How do you cover a greasy patch of protein without stranding the polar groups mixed into it? On this site, formed by β-strands and nearby loops, leucines and an isoleucine lie among aspartates, a serine and a histidine. Burying the first kind pays, while stripping water from the second costs energy unless the binder offers something in return.

Our target is a cytoplasmic protein from Micrococcales, possibly just one domain of it: MVSEDPLVTNPDRYSLLFENEFVRVLDYLDAPGDETSPHEHPNSVMITLTAFHRLLQSGDAEREVALPAGIATWLPAQRHAGRNVGETPTHTIFVELKGVAAGAPDAAAIGPQATIT

Our starting binder is a nanobody: QVQLQESGGGLVQAGGSLRLSCATSTHLDSNYVMAWFRQAPGKEREFVAVLYLRGSITDYANSVKNRFTISRDNAKNTVYLQMNSLKPEDTAVYYCAAGGIFIRSRLSEEYDNWGQGTQVTVSS

Structure prediction before any mutation:
């Protein structure tokens, strides 16, 4: 396999909701304490349906991400693994971009862009 | 349209238990979440518990954690709320709700299918 597709690496966490030639839309759902195996995301829009607290890892680097429900943010293309370190489920939607817009994994990127305030 | 019917409410002494049932008119698959909300007189409807049918994942309001358990019997198209160690502040009309996977599950206004409610009264 050339890439680590979330649907292949973490089929019990990610589900396919919709796909066309421009985007693929995934649903992610877990419970407190759940973990993912390393996987790659293309550039995508991430939409939160629950408030959550996660620890993301890429290689030796880590980042803690806590977000409220009901926001949209940008997830740069990246390879990571994660763990739900909060007290609520993580429930997010990813609108993955295809083609040139999908980008390439950025080794420095861990998690979504900074929250817009 | 999915129709929901609650049952199992009643009068119970503080410290007691009740099990509420919510029957659905049709089988609901992993595209749904099911929840319980409650409303006491003069108060807003508040989130109690949710069951994500995908993966049987649950979430609870802090006020009911470790006392209430939401569960499902797929064979009977029924979702349950087991309520233990009941307190007078649990007195309310309890509502069952169902919504699609794309909702914010703690927000009552995002659910589009509701039961009629069942009264739970906890006396001292």
């Amino acid at each position: 396999m050339v890439s680590e597709d979330p649907l292949v690496t973490n089929p019990d966490r990610y589900s396919l909701l919709f796909e066309n030639e421009f985007v693929r839309v995934l649903d992610y759902l877990d419970a407190p304490g759940d973990e993912t195996s390393p996987h790659e995301h293309p550039n995508s829009v991430m939409i939160t349906l629950t408030a959550f607290h996660r620890l993301l890892q890429s290689g030796d680097a880590e980042r803690e991400v806590a977000l409220p429900a009901g926001i949209a943010t940008w997830l740069p293309a990246q390879r990571h693994a994660g763990r739900n370190v909060g007290e609520t489920p993580t429930h997010t939607i990813f609108v993955e971009l295809k083609g040139v817009a999908a980008g390439a994994p950025d080794a420095a990127a861990i998690g979504p862009q900074a929250t817009i305030t | 349209q999915v129709q929901l019917q609650e049952s199992g409410g009643g009068l119970v002494q503080a410290g007691g238990s009740l099990r509420l049932s919510c029957a659905t008119s049709t089988h609901l698959d992993s595209n749904y979440v099911m929840a319980w909300f409650r409303q006491a007189p003069g108060k807003e409807r508040e989130f109690v518990a949710v069951l994500y049918l995908r993966g049987s994942i649950t979430d609870y309001a802090n006020s009911v954690k470790n006392r209430f358990t939401i569960s499902r019997d797929n064979a009977k198209n029924t979702v349950y709320l087991q309520m233990n160690s009941l307190k007078p502040e649990d007195t309310a009309v309890y509502y069952c709700a169902a919504g699609g996977i794309f909702i914010r599950s703690r927000l009552s206004e995002e659910y589009d299918n509701w039961g009629q409610g069942t009264q739970v009264t906890v006396s001292s």

Residues are numbered sequentially along each chain, without an antibody scheme. Every structure and binding effect here comes from calculation, and none from measurement.

At the outset, the binder's CDR2 lays Tyr52 and Ile57 over the target's Leu29, while its Arg54 forms a salt bridge with the target's Asp27. CDR3 reaches the target's Leu17, Leu49, His91 and Ile93. Each variant is compared with the parent, the best design so far.

We begin in the binder's CDR3, changing isoleucine 103 to tryptophan and arginine 104 to phenylalanine. Computed binding drops sharply. In the parent, Ile103 grazes the target's Leu49, and Arg104 lies against Leu49 and Ala69. Two rigid rings may be too bulky here, but the variant has no reliable pose to inspect.

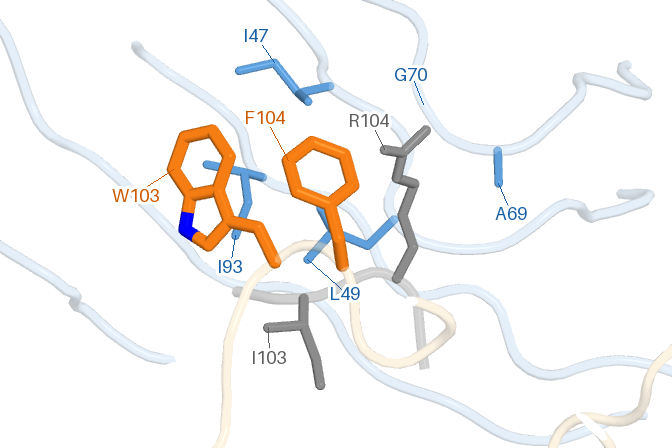
Isoleucine 103 to tryptophan and arginine 104 to phenylalanine near the target's Leu49, Ala69 and Ile93, with old side chains gray, new ones orange and target residues blue. In every panel, a dashed line is a polar contact in that particular model; some don't hold up in repeat predictions, and the text doesn't count them.

In CDR2, isoleucine 57 to tyrosine is predicted to destabilize the complex severely. The isoleucine nestles among the target's Leu29, Asp30, Ala31 and Pro89, whereas the tyrosine variant cannot be placed with confidence. Since this edit stands alone, we can infer that the niche has little room for a large ring.

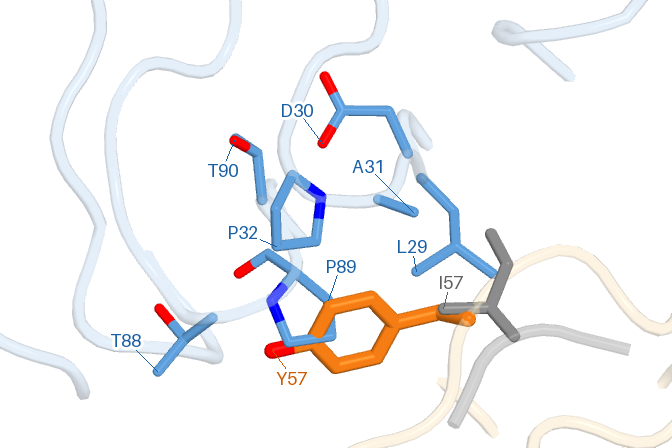
Isoleucine 57 to tyrosine, laid onto the parent's pose beside the target's Leu29, Asp30, Ala31 and Pro89.

Now take isoleucine 57 to threonine, with phenylalanine 102 to isoleucine. This variant ranks far worse, and its pose is uncertain. Threonine would bring a hydroxyl to the target's Leu29 and Pro89, while the other edit removes a ring from the target's Leu17 and Ile93. Either could be responsible.

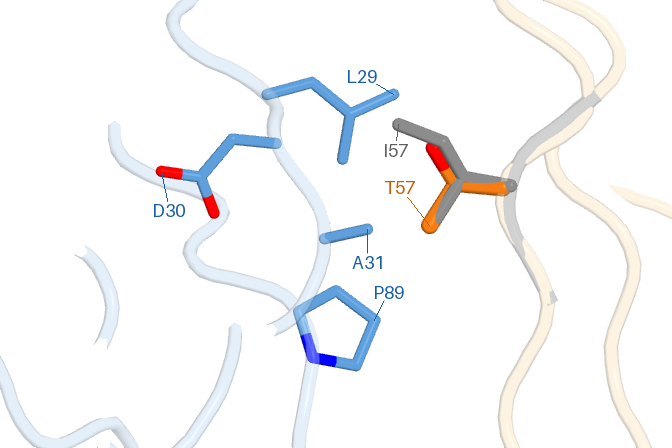
Isoleucine 57 to threonine, overlaid on the parent's pose near the target's Leu29, Asp30, Ala31 and Pro89.

With phenylalanine 102 to leucine and serine 105 to arginine, predicted affinity is much lower. No dependable pose emerges. Leucine keeps the greasiness of the ring that meets the target's Leu17 and Ile93, but loses its flat shape. Arginine adds length and charge where serine just brushes the target's Leu49 and Thr50.

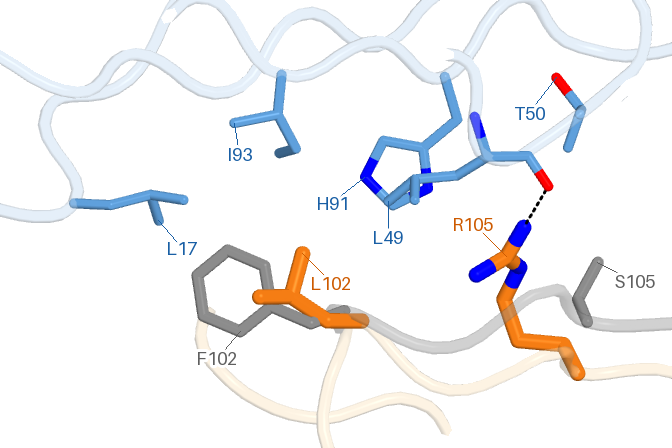
Phenylalanine 102 to leucine and serine 105 to arginine, with the target's Leu17, Leu49, Thr50 and Ile93.

Changing only aspartate 59 to tyrosine sends computed binding steeply down. The aspartate rests on the target's Pro89. Aromatic rings often stack well on proline, yet this variant finds no convincing pose, so the position may need something short or acidic.

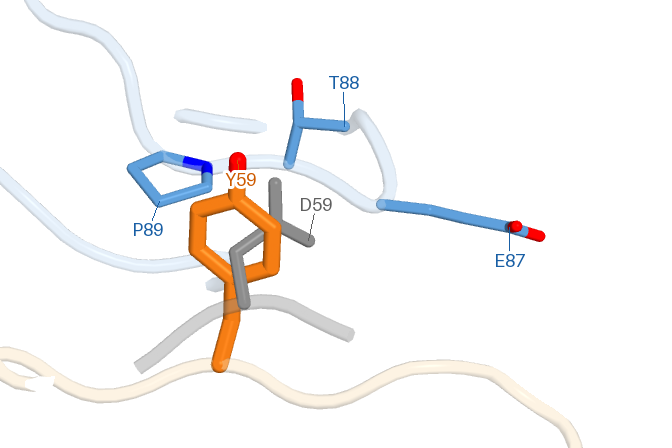
Aspartate 59 to tyrosine beside the target's Glu87, Thr88 and Pro89.

Next come tyrosine 52 to phenylalanine and aspartate 59 to glycine. The pair ranks far worse and leaves the pose unresolved. The first edit takes only a hydroxyl from the ring lying on the target's Leu29 and His91. The second removes the whole side chain touching the target's Pro89 and may loosen the backbone.

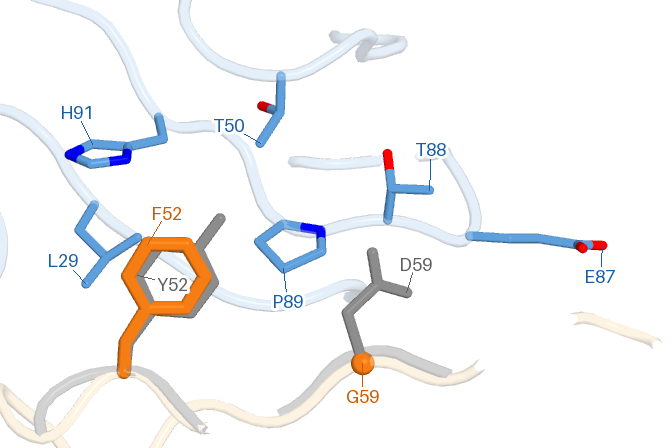
Tyrosine 52 to phenylalanine and aspartate 59 to glycine, laid onto the parent's pose near the target's Leu29, Pro89 and His91.

For tyrosine 52 to tryptophan with arginine 104 to histidine, predicted affinity is lower. Tryptophan keeps the contacts with the target's Leu29 and His91, reaches Thr50 and Pro89, and hydrogen-bonds to His91. The binder's Ile101 also gains the target's Leu17. But His104 keeps only the target's Ala69, giving up Leu49. The binder's Arg54 stops packing on the target's Asp27, and the framework's Lys65 loses its salt bridge to the target's Glu87. The losses apparently outweigh the gains.

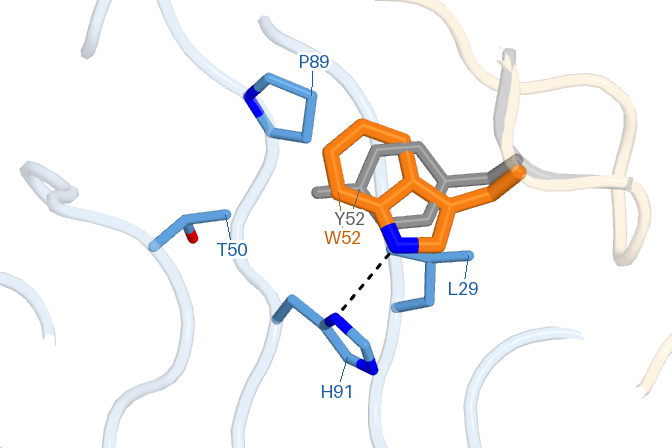
Tyrosine 52 to tryptophan among the target's Leu29, Thr50, Pro89 and His91.

Combining tyrosine 52 to phenylalanine with isoleucine 57 to valine is predicted to stabilize the complex. Both smaller side chains keep their partners on the target: Leu29 and His91 for Phe52, and Leu29, Asp30, Ala31 and Pro89 for Val57. The binder's Ile101 picks up the target's Leu17, while Arg54 loses packing on Asp27 but retains the salt bridge. Perhaps the trimmed loop settles more comfortably, though neither edit can claim the credit. The result also points toward glycine as the trouble in the earlier Phe52 variant. Both edits pass into the new parent.

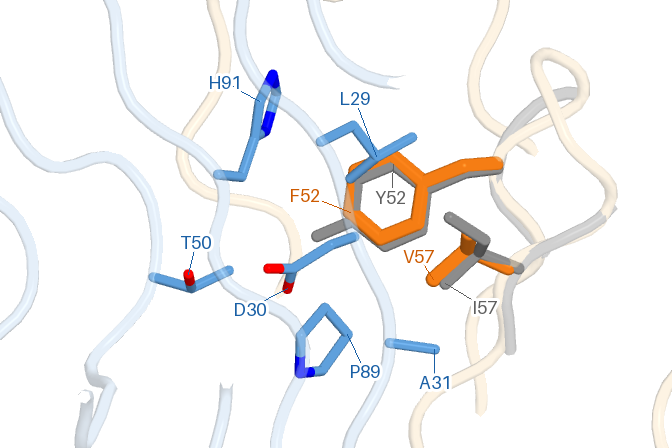
Tyrosine 52 to phenylalanine and isoleucine 57 to valine, with the target's Leu29, Ala31, Pro89 and His91.

From this parent we change arginine 54 to glutamine and isoleucine 103 to glutamine. Computed binding falls a long way. The arginine pairs with the target's Asp27, packs on Leu29 and hydrogen-bonds to the backbone of Arg13. In the variant the nanobody docks differently: Gln54 meets the target's Ile71 and Ala72, and Gln103 skims Ala66 instead of Leu49 and His91. The lost salt bridge may have fixed the orientation, though both edits could matter.

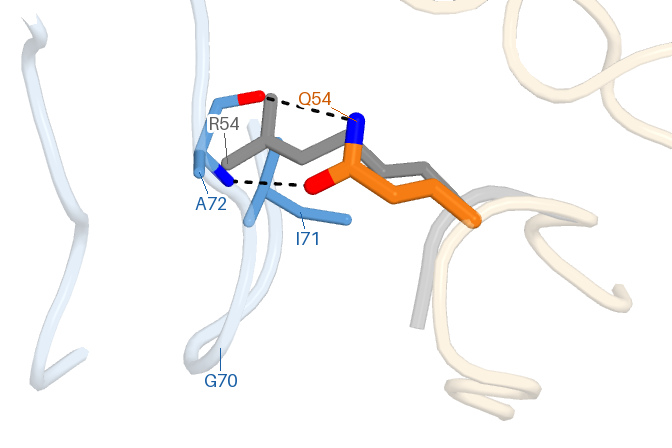
Arginine 54 to glutamine near the target's Gly70, Ile71 and Ala72, with the parent laid onto the variant's pose.

Threonine 58 to isoleucine, together with isoleucine 103 to aspartate, is predicted to destabilize the complex greatly. In the parent, both residues touch the target only lightly, Thr58 at Pro89 and Ile103 at Leu49 and His91. A carboxylate beside leucine could be costly to bury, but without a trustworthy pose that remains a guess.

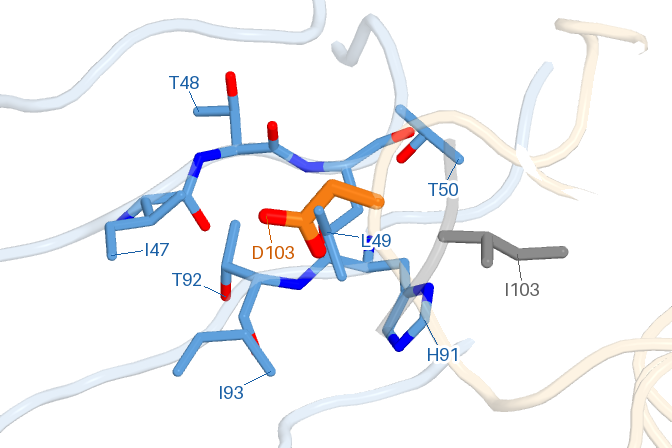
Isoleucine 103 to aspartate, overlaid on the parent's pose near the target's Leu49, His91 and Ile93.

When we change aspartate 59 to glycine and isoleucine 101 to phenylalanine, predicted affinity is far lower. The modelled pose is unreliable. Glycine again gives up the target's Pro89, and a ring may crowd the spot where Ile101 meets the target's Leu17 and Asp27.

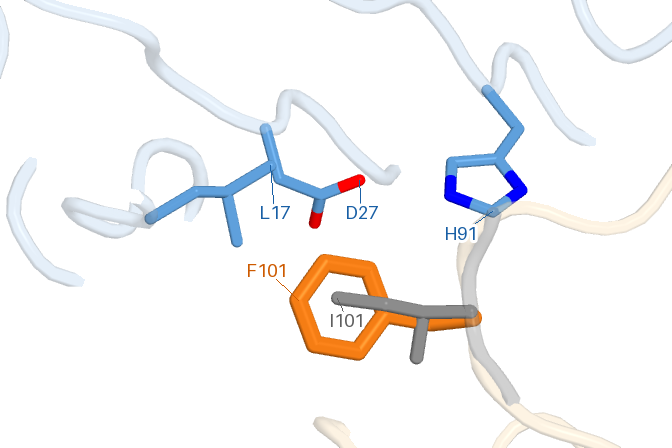
Isoleucine 101 to phenylalanine beside the target's Leu17, Asp27 and His91.

On its own, threonine 58 to asparagine ranks far worse. Either side chain makes only glancing contact with the target's Pro89, so the contacts do not explain it. Threonine's preference for extended backbone might help hold CDR2 in shape.

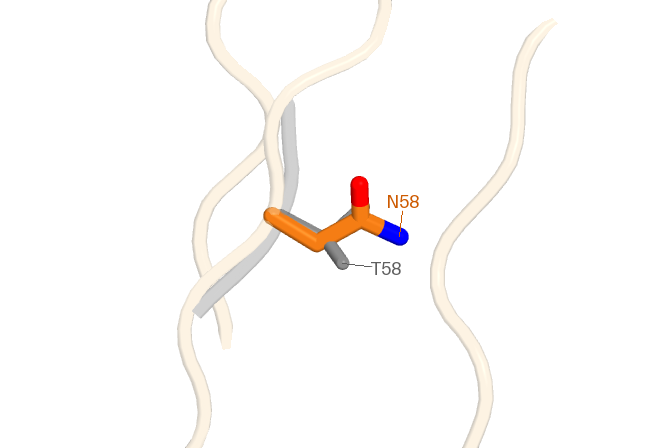
Threonine 58 to asparagine, with no target residue near enough to draw.

Back in CDR3, we try phenylalanine 102 to histidine and arginine 104 to glutamine. Computed binding goes up. Histidine gives up the phenylalanine's packing on the target's Leu17 and only brushes Leu49 and Ile93, while glutamine preserves the arginine's packing on Leu49. The binder's Ile101 trades its Leu17 contact for a backbone hydrogen bond to the target's His91. That bond may contribute, as may removing a charge beside leucine. We carry both edits forward.

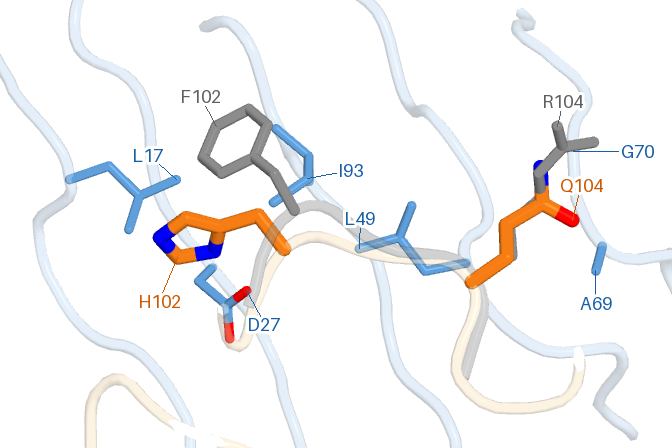
Phenylalanine 102 to histidine and arginine 104 to glutamine, with the target's Leu17, Asp27, Leu49 and Ile93.

The single edit glycine 100 to serine ranks better. Neither residue makes lasting contact with the target, but the binder's His102 now packs against the target's Asp27. Serine allows fewer backbone conformations than glycine, so it may steady the loop and position the histidine. This becomes the parent.

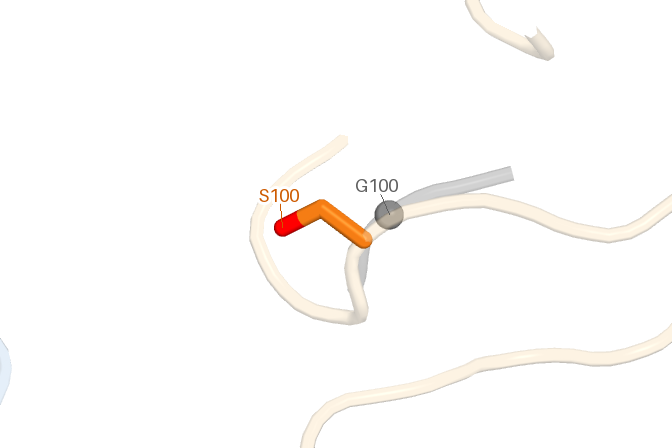
Glycine 100 to serine, with no target residue close enough to show.

Now we change valine 57 to isoleucine and histidine 102 to phenylalanine, restoring both starting residues. Predicted affinity is much lower. Isoleucine touches the same target residues as valine. Phenylalanine keeps the histidine's contact with the target's Leu17 but loses its packing and hydrogen bond with Asp27. That suggests a polar ring suits this spot, although the extra bulk at 57 could share the blame.

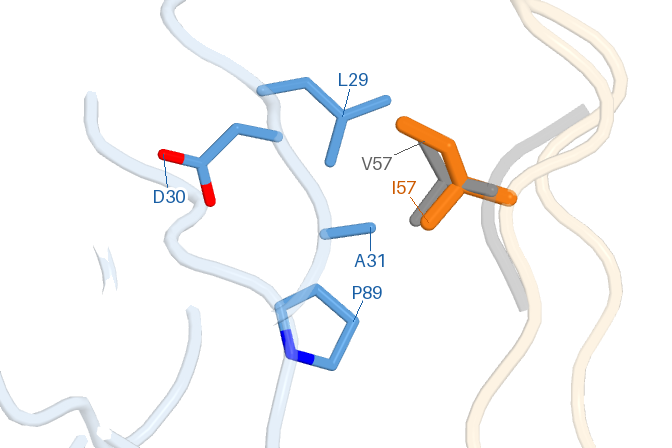
Valine 57 to isoleucine among the target's Leu29, Asp30, Ala31 and Pro89.

The best design overall therefore carries Phe52, Val57, Ser100, His102 and Gln104. It ranks far better than the start, with a confidently predicted interface.

Its sequence is: QVQLQESGGGLVQAGGSLRLSCATSTHLDSNYVMAWFRQAPGKEREFVAVLFLRGSVTDYANSVKNRFTISRDNAKNTVYLQMNSLKPEDTAVYYCAAGSIHIQSRLSEEYDNWGQGTQVTVSS

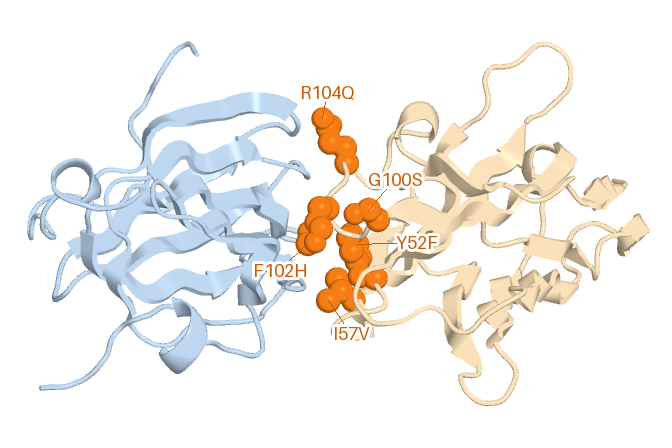
The final complex, with the target pale blue, the binder pale orange and side chains that differ from the start as orange spheres.

So what does this target want? The predictions favor compact nonpolar cover for its Leu29, His91 and Pro89, supplied by the binder's Phe52 and Val57, with Asp59 also against the proline. They favor polar partners for the target's Asp27: the binder's Arg54, which also hydrogen-bonds to the target's Ser15, and His102, which also covers the target's Leu17. The binder's Lys65 supplies a positive charge for the target's Glu87, the Ile101 backbone bonds to the target's His91, and neutral Gln104 rests on the target's Leu49. Behind the interface, the binder fares best with serine at 100 and threonine at 58.

The clearest things to avoid in the binder are tyrosine at 57 or 59 and asparagine at 58. Glycine at 59, losing Arg54 and replacing Ile103 also look risky, though each was seen only alongside another edit. On the whole, the predictions favor modestly sized side chains on the greasy surface, with hydrogen-bonding partners for the polar groups within it.